User: What surface does this nanobody cover on its target, a bacterial acyl-CoA-binding protein?

Target sequence: MSDLDTRFAKARKDVQQLSMPLSASSRLELYALFRQATEGDIRSNPPRFNDIIGWHRYDARERLKGMAKHDAKEQYIELVNRLKNAETW

Starting nanobody: EVQLVESGGGLVQAGESLRLSCAASGSIISTGVVGWYRQPPGKQREGVAAIHGEKAIKYAESVKGRFAISKANAKNTVYLQMNSLRPEDTAVYYCKVDTLTEGYWGQGTQVTVSS

Co-folded model of the target and the binder:
């Protein structure tokens, strides 16, 4: 397992251990980075008209289109570290 | 108390065009899921077109190729260009904006297409 993959796996565990509820925007950003890191670019069409959460998820993933998987892992790790540091203040 | 106000409806003949506008009183057009819905007489409200961000656009199959959704973020306004109108397009048209936390509906504008 690469160093990046180990750090990514740790970040996934760490996000589950945060004591404060995540904001909707933080959850959305974590979701989009995770999917980009594991699956690459979004390939689906926009969701049904009334799937509001799905539309926001789709847009968040669209904005990451073209990002390499390793870059998405690094950004995911950085975001988790920022969230952890906000809790230590 | 964001308000959405639709305009541009009216009575037209089949084959003609109309442009609907939806003006928001707050800066929600740039960040929200913005949609047009319609309710034909005696029928359920149905989605027509939606846009989110710059690239995420969806149309109902019945209007694809005839209708175009667009927005002007600086004016807090979304548009629906309706070309090649048919009697089946007769409905009250509503705009809707859904942020991550709140949903807002306009009051609706009547579009009537005569044959």
């Amino acid at each position: 397992m690469s160093d990046l993959d180990t750090r990514f796996a740790k970040a996934r565990k760490d996000v589950q251990q945060l004591s404060m509820p995540l904001s909707a925007s933080s959850r959305l950003e974590l979701y989009a980075l995770f999917r980009q890191a594991t699956e690459g670019d979004i390939r689906s069409n926009p969701p049904r008209f009334n799937d509001i959460i799905g539309w926001h998820r789709y847009d968040a993933r669209e904005r990451l289109k073209g990002m390499a998987k390793h870059d998405a892992k690094e950004q995911y790790i950085e975001l988790v570290n920022r969230l952890k540091n906000a809790e230590t203040w | 108390e964001v308000q959405l106000v639709e305009s541009g409806g009216g009575l037209v003949q089949a084959g003609e065009s109309l442009r609907l506008s939806c003006a928001a009183s707050g800066s929600i057009i740039s960040t929200g899921v913005v949609g047009w819905y319609r309710q034909p007489p005696g029928k359920q409200r149905e989605g027509v077109a939606a846009i989110h961000g710059e690239k995420a656009i969806k149309y109902a199959e019945s209007v694809k190729g005839r209708f175009a959704i667009s927005k002007a973020n600086a004016k807090n306004t979304v548009y629906l260009q309706m070309n090649s109108l048919r009697p089946e397009d007769t409905a009250v048209y509503y705009c809707k904006v859904d942020t991550l936390t709140e949903g807002y509906w306009g009051q609706g504008t009547q579009v009537t297409v005569s044959s």

Reply: It covers a helical face bearing Ile52, Trp55, His56, Tyr58 and Asp59, the neighbouring loop with Pro47 and Phe49, and a helical patch at Ala24 and Leu28. Numbering runs sequentially along each chain, with no antibody scheme. All structures and binding effects here are computed and would need testing in the laboratory.

User: The first trial takes the starting nanobody as the baseline. What does T31G+G53K+A56G do?

Reply: It is predicted to destabilize the complex strongly, leaving no reliable binding pose. In the baseline, binder Ala56 rests against the target's Trp55 and Tyr58, while binder Thr31 and Gly53 only graze the surface. Glycines remove side chains and can loosen loops, and lysine adds bulk, but these effects cannot be separated here.

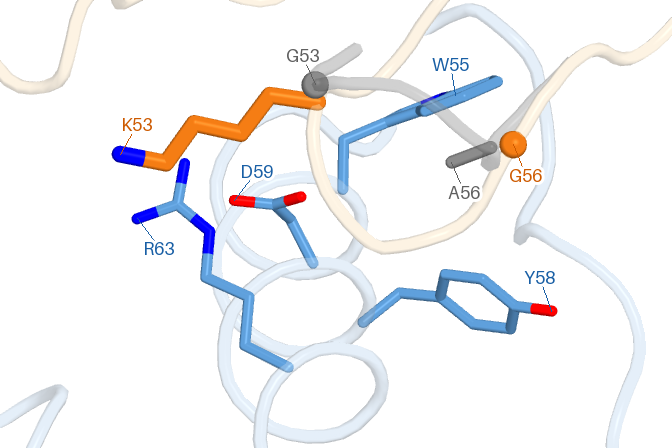
A56G and G53K overlaid on the baseline pose near target Trp55, Tyr58, Asp59 and Arg63, with old side chains gray, new ones orange and target residues blue. Each close-up shows one of several predicted models, with close polar atoms joined by dashes; the text counts only contacts that most of the models share.

User: What about T99D, in CDR3?

Reply: This mutation is predicted to destabilize the complex severely, and the nanobody finds no convincing placement. Binder Thr99 only brushes the target's Ile52 and His56, so lost contact explains little. A negative charge beside binder Asp98 may disturb the loop.

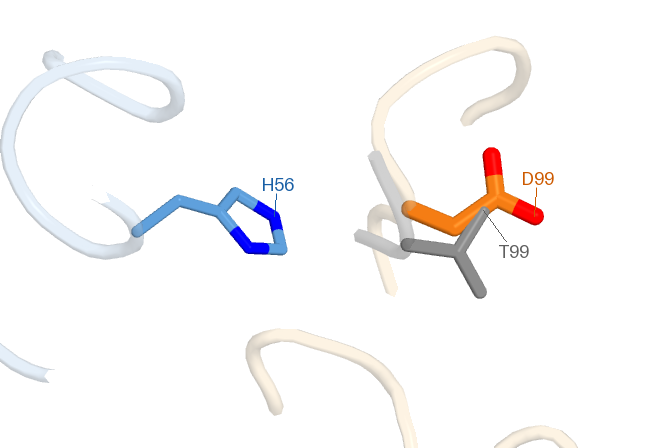
T99D beside target His56.

User: And Y59W+T99F+L100F?

Reply: Strong destabilization is predicted, with no dependable pose. Binder Leu100 normally lies against the target's Ala24, Leu28 and His56, whereas binder Tyr59 and Thr99 are marginal contacts. Three larger aromatic side chains may crowd the interface or reshape the loops.

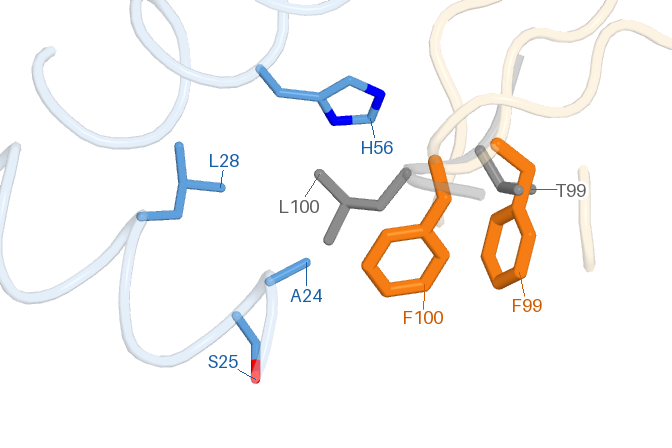
L100F and T99F overlaid on the baseline pose near target Ala24, Ser25, Leu28 and His56.

User: How does G32S fare, in CDR1?

Reply: It is predicted to stabilize the complex and becomes the baseline. Binder Gly32 has no consistent target contact, and serine only skims the target's His56. That seems too little to explain the gain; serine may instead steady CDR1 by restricting its backbone.

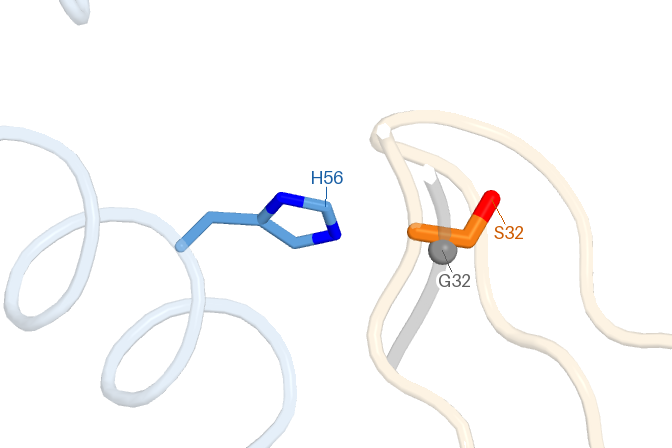
G32S beside target His56.

User: What happens with L100I?

Reply: Predicted stability is essentially unchanged, so the baseline keeps leucine. Isoleucine retains contact with the target's Ala24, Leu28 and His56, loses Ser25, and adds a backbone hydrogen bond to His56. This patch appears to accept either aliphatic shape.

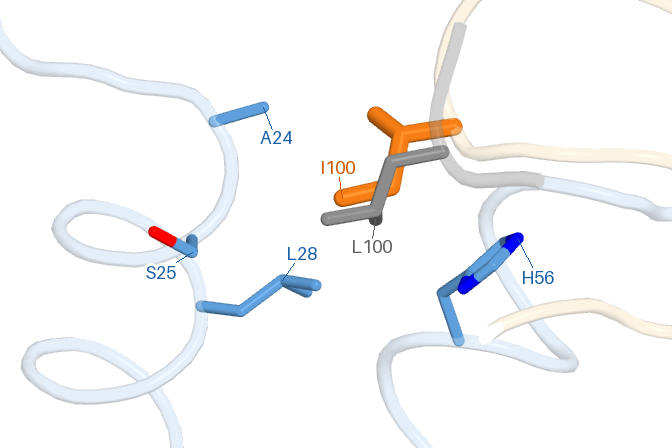
L100I with target Ala24, Ser25, Leu28 and His56.

User: And V33I+G53R+Y59H?

Reply: Together they are predicted to destabilize the complex greatly, and no clear pose emerges. Binder Val33 sits on the target's Trp55 and His56, and binder Tyr59 grazes target Phe49. Binder Gly53 lies near the target's Asp59 and Arg63, where arginine could meet crowding or repulsion, though no single mutation can be blamed.

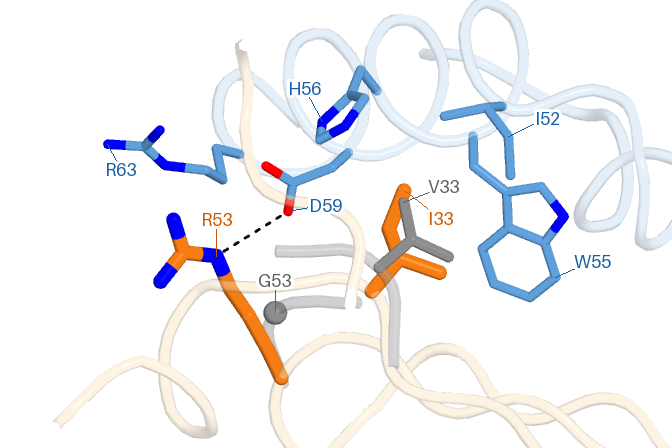
V33I and G53R near target Ile52, Trp55, His56, Asp59 and Arg63.

User: What does I57L do, in CDR2?

Reply: It is predicted to destabilize the complex sharply, with no trustworthy pose. Binder Ile57 makes only glancing contact with the target's Pro46 and Trp55, so the contacts do not account for this. Its beta-branched side chain may help hold CDR2 in shape.

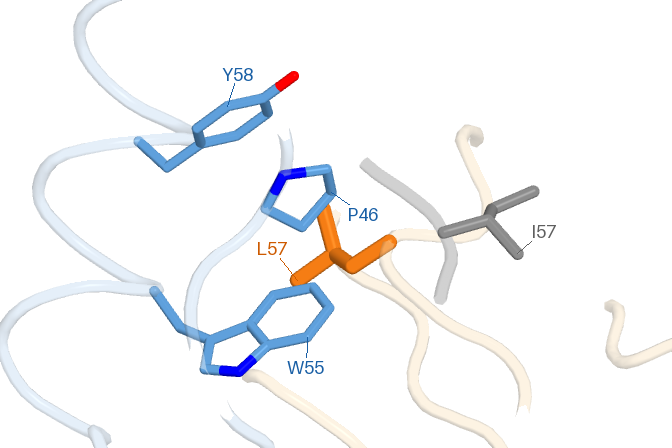
I57L overlaid on the baseline pose near target Pro46, Trp55 and Tyr58.

User: What about H52A?

Reply: The mutation is predicted to stabilize the complex and is carried forward. Binder His52 lies against the target's Trp55, His56 and Asp59 and hydrogen-bonds to His56. Alanine keeps only the Trp55 and Asp59 contacts. Perhaps the ring costs more in crowding or burial of polar atoms than its hydrogen bond repays.

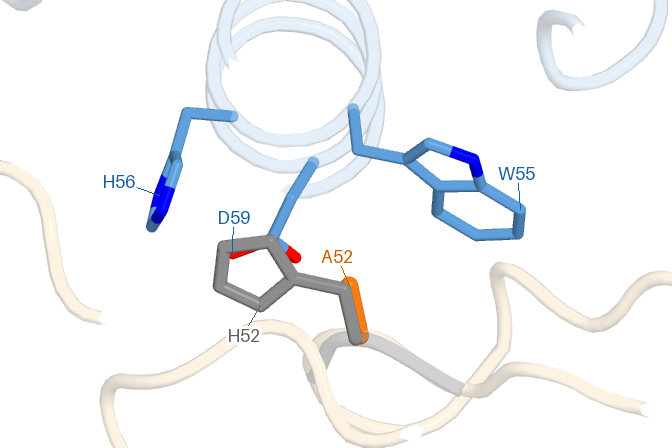
H52A with target Trp55, His56 and Asp59.

User: And next door, I51V?

Reply: It is predicted to destabilize the complex, so isoleucine stays. Both side chains just graze the target's Trp55, leaving the loss unexplained by contacts. Removing one carbon may loosen the nanobody's own packing beneath CDR2.

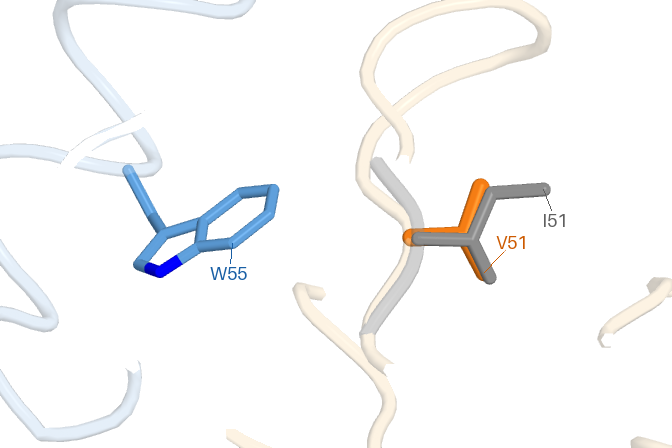
I51V beside target Trp55.

User: How does V33F+K55R+D98G compare?

Reply: Predicted stability stays about level, and the baseline stands. Binder Phe33 keeps the target's Trp55 and trades His56 for Ile52. Binder Arg55 loses lysine's contact with target Glu62, while binder Gly98 gives up target Ile52 but keeps the backbone hydrogen bond to His56. With other contacts shifting too, gains and losses may cancel.

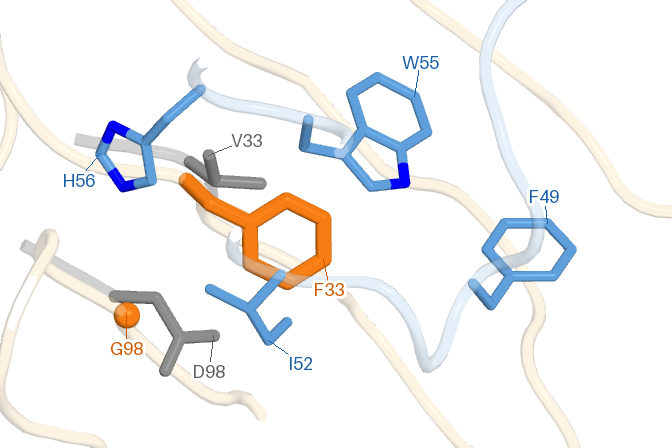
V33F and D98G near target Phe49, Ile52, Trp55 and His56.

User: What about S30D+A52F+K58R?

Reply: This set is predicted to destabilize the complex heavily. Binder Asp30 loses serine's faint contact with target Arg63, and binder Phe52 reaches target His56. Binder Arg58 keeps lysine's contacts with the target's Pro47, Phe49 and Trp55, adding Arg48 and a hydrogen bond to the Pro46 backbone. Elsewhere, binder Val33 leaves target His56 and binder Lys55 leaves target Glu62. Renewed bulk at binder position 52 is a plausible cause, given H52A, but is not isolated.

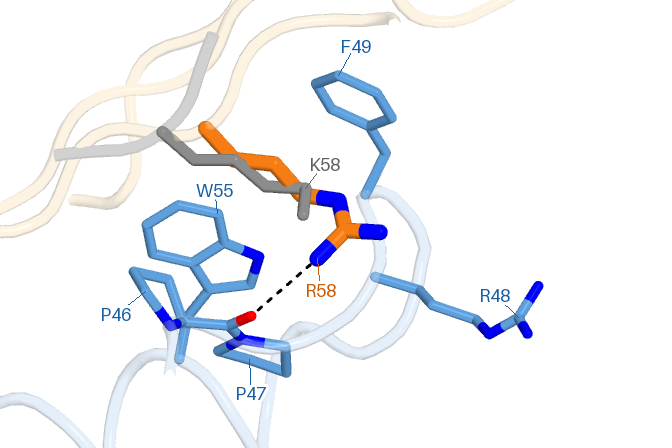
K58R with target Pro46, Pro47, Arg48, Phe49 and Trp55.

User: And V33S+Y59A+L100V?

Reply: A large destabilization is predicted, without a credible pose. All three side chains shrink. Binder Val33 covers the target's Trp55 and His56, and binder Leu100 covers Ala24, Ser25 and His56, so hydrophobic contact may be lost at both sites. Removing the ring of binder Tyr59 could also unsettle CDR2.

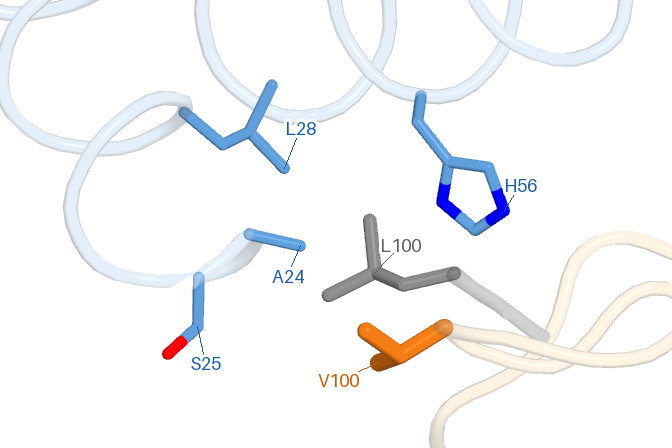
L100V overlaid on the baseline pose near target Ala24, Ser25, Leu28 and His56.

User: What does I57P+K58S+D98Y do?

Reply: It is predicted to destabilize the complex strongly, leaving the pose undetermined. Serine is probably too short to span the target's Pro47, Phe49 and Trp55 as binder Lys58 does. Proline constrains the backbone at the sensitive binder position 57, and tyrosine adds bulk where binder Asp98 meets target Ile52. Any of these could contribute.

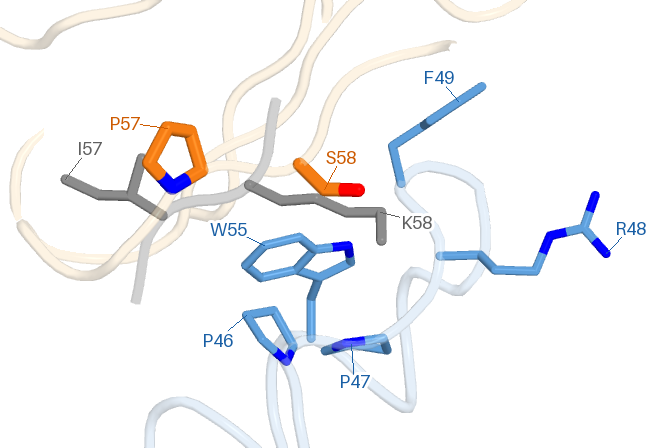
K58S and I57P near target Pro46, Pro47, Arg48, Phe49 and Trp55.

User: What about V33F alone?

Reply: It is predicted to leave stability much the same and is not adopted. The ring lies on the target's Ile52 and Trp55, where valine touches Trp55 and His56. Binder Lys96 gains contact with target Ile52, and binder Lys58 exchanges packing on target Pro47 for a hydrogen bond to its backbone. Binder Asp98 gains a hydrogen bond to target His56 as binder Thr99 loses one. This looks like an even trade.

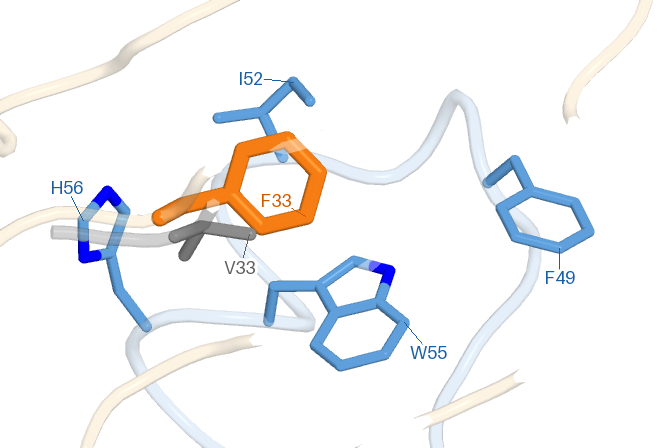
V33F with target Phe49, Ile52, Trp55 and His56.

User: And K55R alone?

Reply: No real change in stability is predicted, so lysine remains. Binder Lys55 rests against the target's Glu62, which arginine scarcely reaches. Both are positively charged, and close packing here seems to matter little.

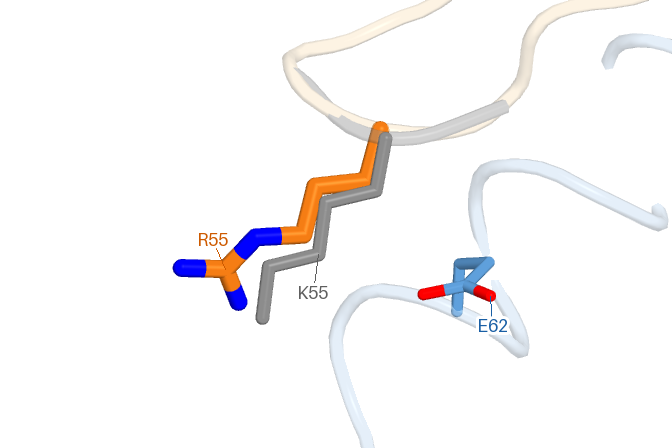
K55R beside target Glu62.

User: How does S30R+V33F+A56S fare?

Reply: The combination is predicted to stabilize the complex and becomes the baseline. Binder Ser56 keeps alanine's contact with target Tyr58 and adds packing and a hydrogen bond with target Asp59, a natural partner for a hydroxyl. Binder Phe33 again covers the target's Ile52 and Trp55, while binder Arg30 loses serine's slight touch on target Arg63. Since V33F alone is neutral, the new hydrogen bond is a plausible source of the gain, but neither A56S nor S30R is tested separately.

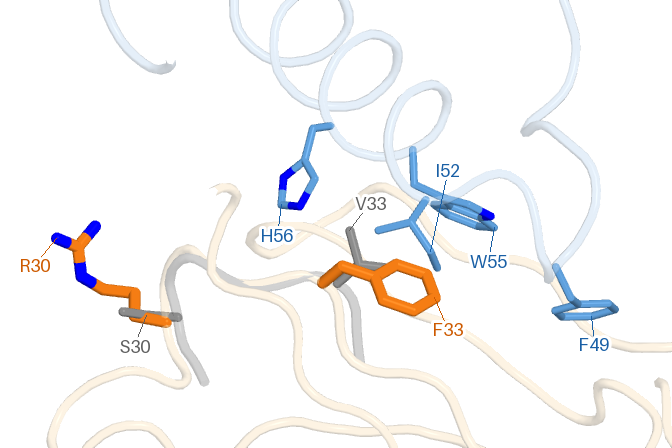
V33F and S30R, shown with target Phe49, Ile52, Trp55 and His56.

User: And S56F+K58N+D98Y?

Reply: These are predicted to destabilize the complex severely, with no well-defined pose. They replace three hydrogen-bonding residues: binder Ser56 bonds to target Asp59, binder Lys58 to the backbone of target Pro47, and binder Asp98 to target His56. Two bulky rings and a shorter amide may be unable to preserve that arrangement.

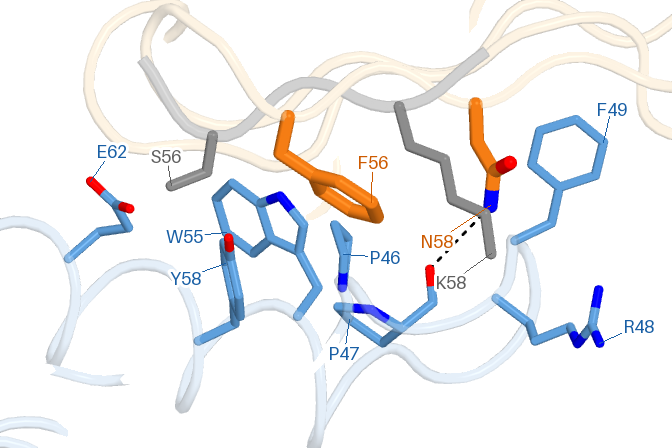
S56F and K58N near target Pro46, Pro47, Arg48, Phe49, Trp55, Tyr58 and Glu62.

User: Which design is best overall?

Reply: The one carrying S30R+G32S+V33F+H52A+A56S. It is predicted to form a far more stable complex than the starting nanobody, with a confidently modelled interface.

Final nanobody: EVQLVESGGGLVQAGESLRLSCAASGSIIRTSFVGWYRQPPGKQREGVAAIAGEKSIKYAESVKGRFAISKANAKNTVYLQMNSLRPEDTAVYYCKVDTLTEGYWGQGTQVTVSS

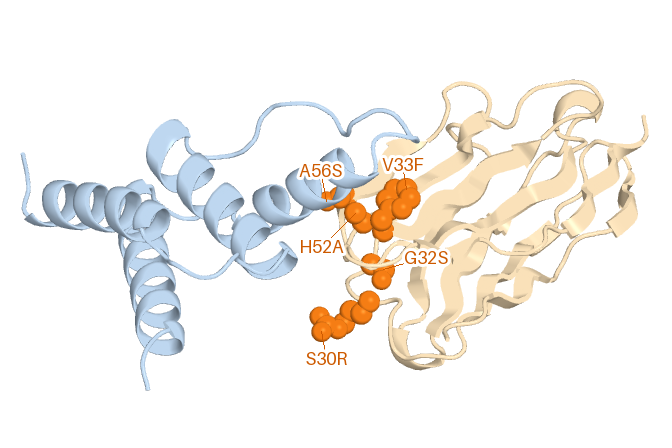
The final complex, with the target pale blue, the binder pale orange and side chains that differ from the start as orange spheres.

User: So what does this target want from a binder?

Reply: The predictions favor nonpolar cover over the target's Phe49, Ile52 and Trp55, with hydrogen bonds around it. Binder Tyr37, Ala50 and Ala60 meet target Phe49, with Tyr37 also bonding to its backbone, though none of the three is varied. Binder Lys58 stretches across the target's Phe49 and Trp55 to bond with the Pro47 backbone, and valine or phenylalanine at binder position 33 covers Trp55.

Near the target's Trp55, Tyr58 and Asp59, the predictions favor small binder side chains: alanine at 52 and, less certainly, serine at 56. In CDR1, they favor serine over glycine at 32. In CDR3, leucine or isoleucine at 100 suits the target's Ala24 and Leu28, while binder Asp98 bonds to target His56 but appears replaceable by glycine in one combination.

The clearest mutations to avoid are T99D, I57L and I51V, all at positions with little target contact, which suggests that loop shape matters. Rings at binder position 98, long basic residues at 53, and replacements at 58 or 59 also look risky, but appear only in combinations predicted to destabilize the complex.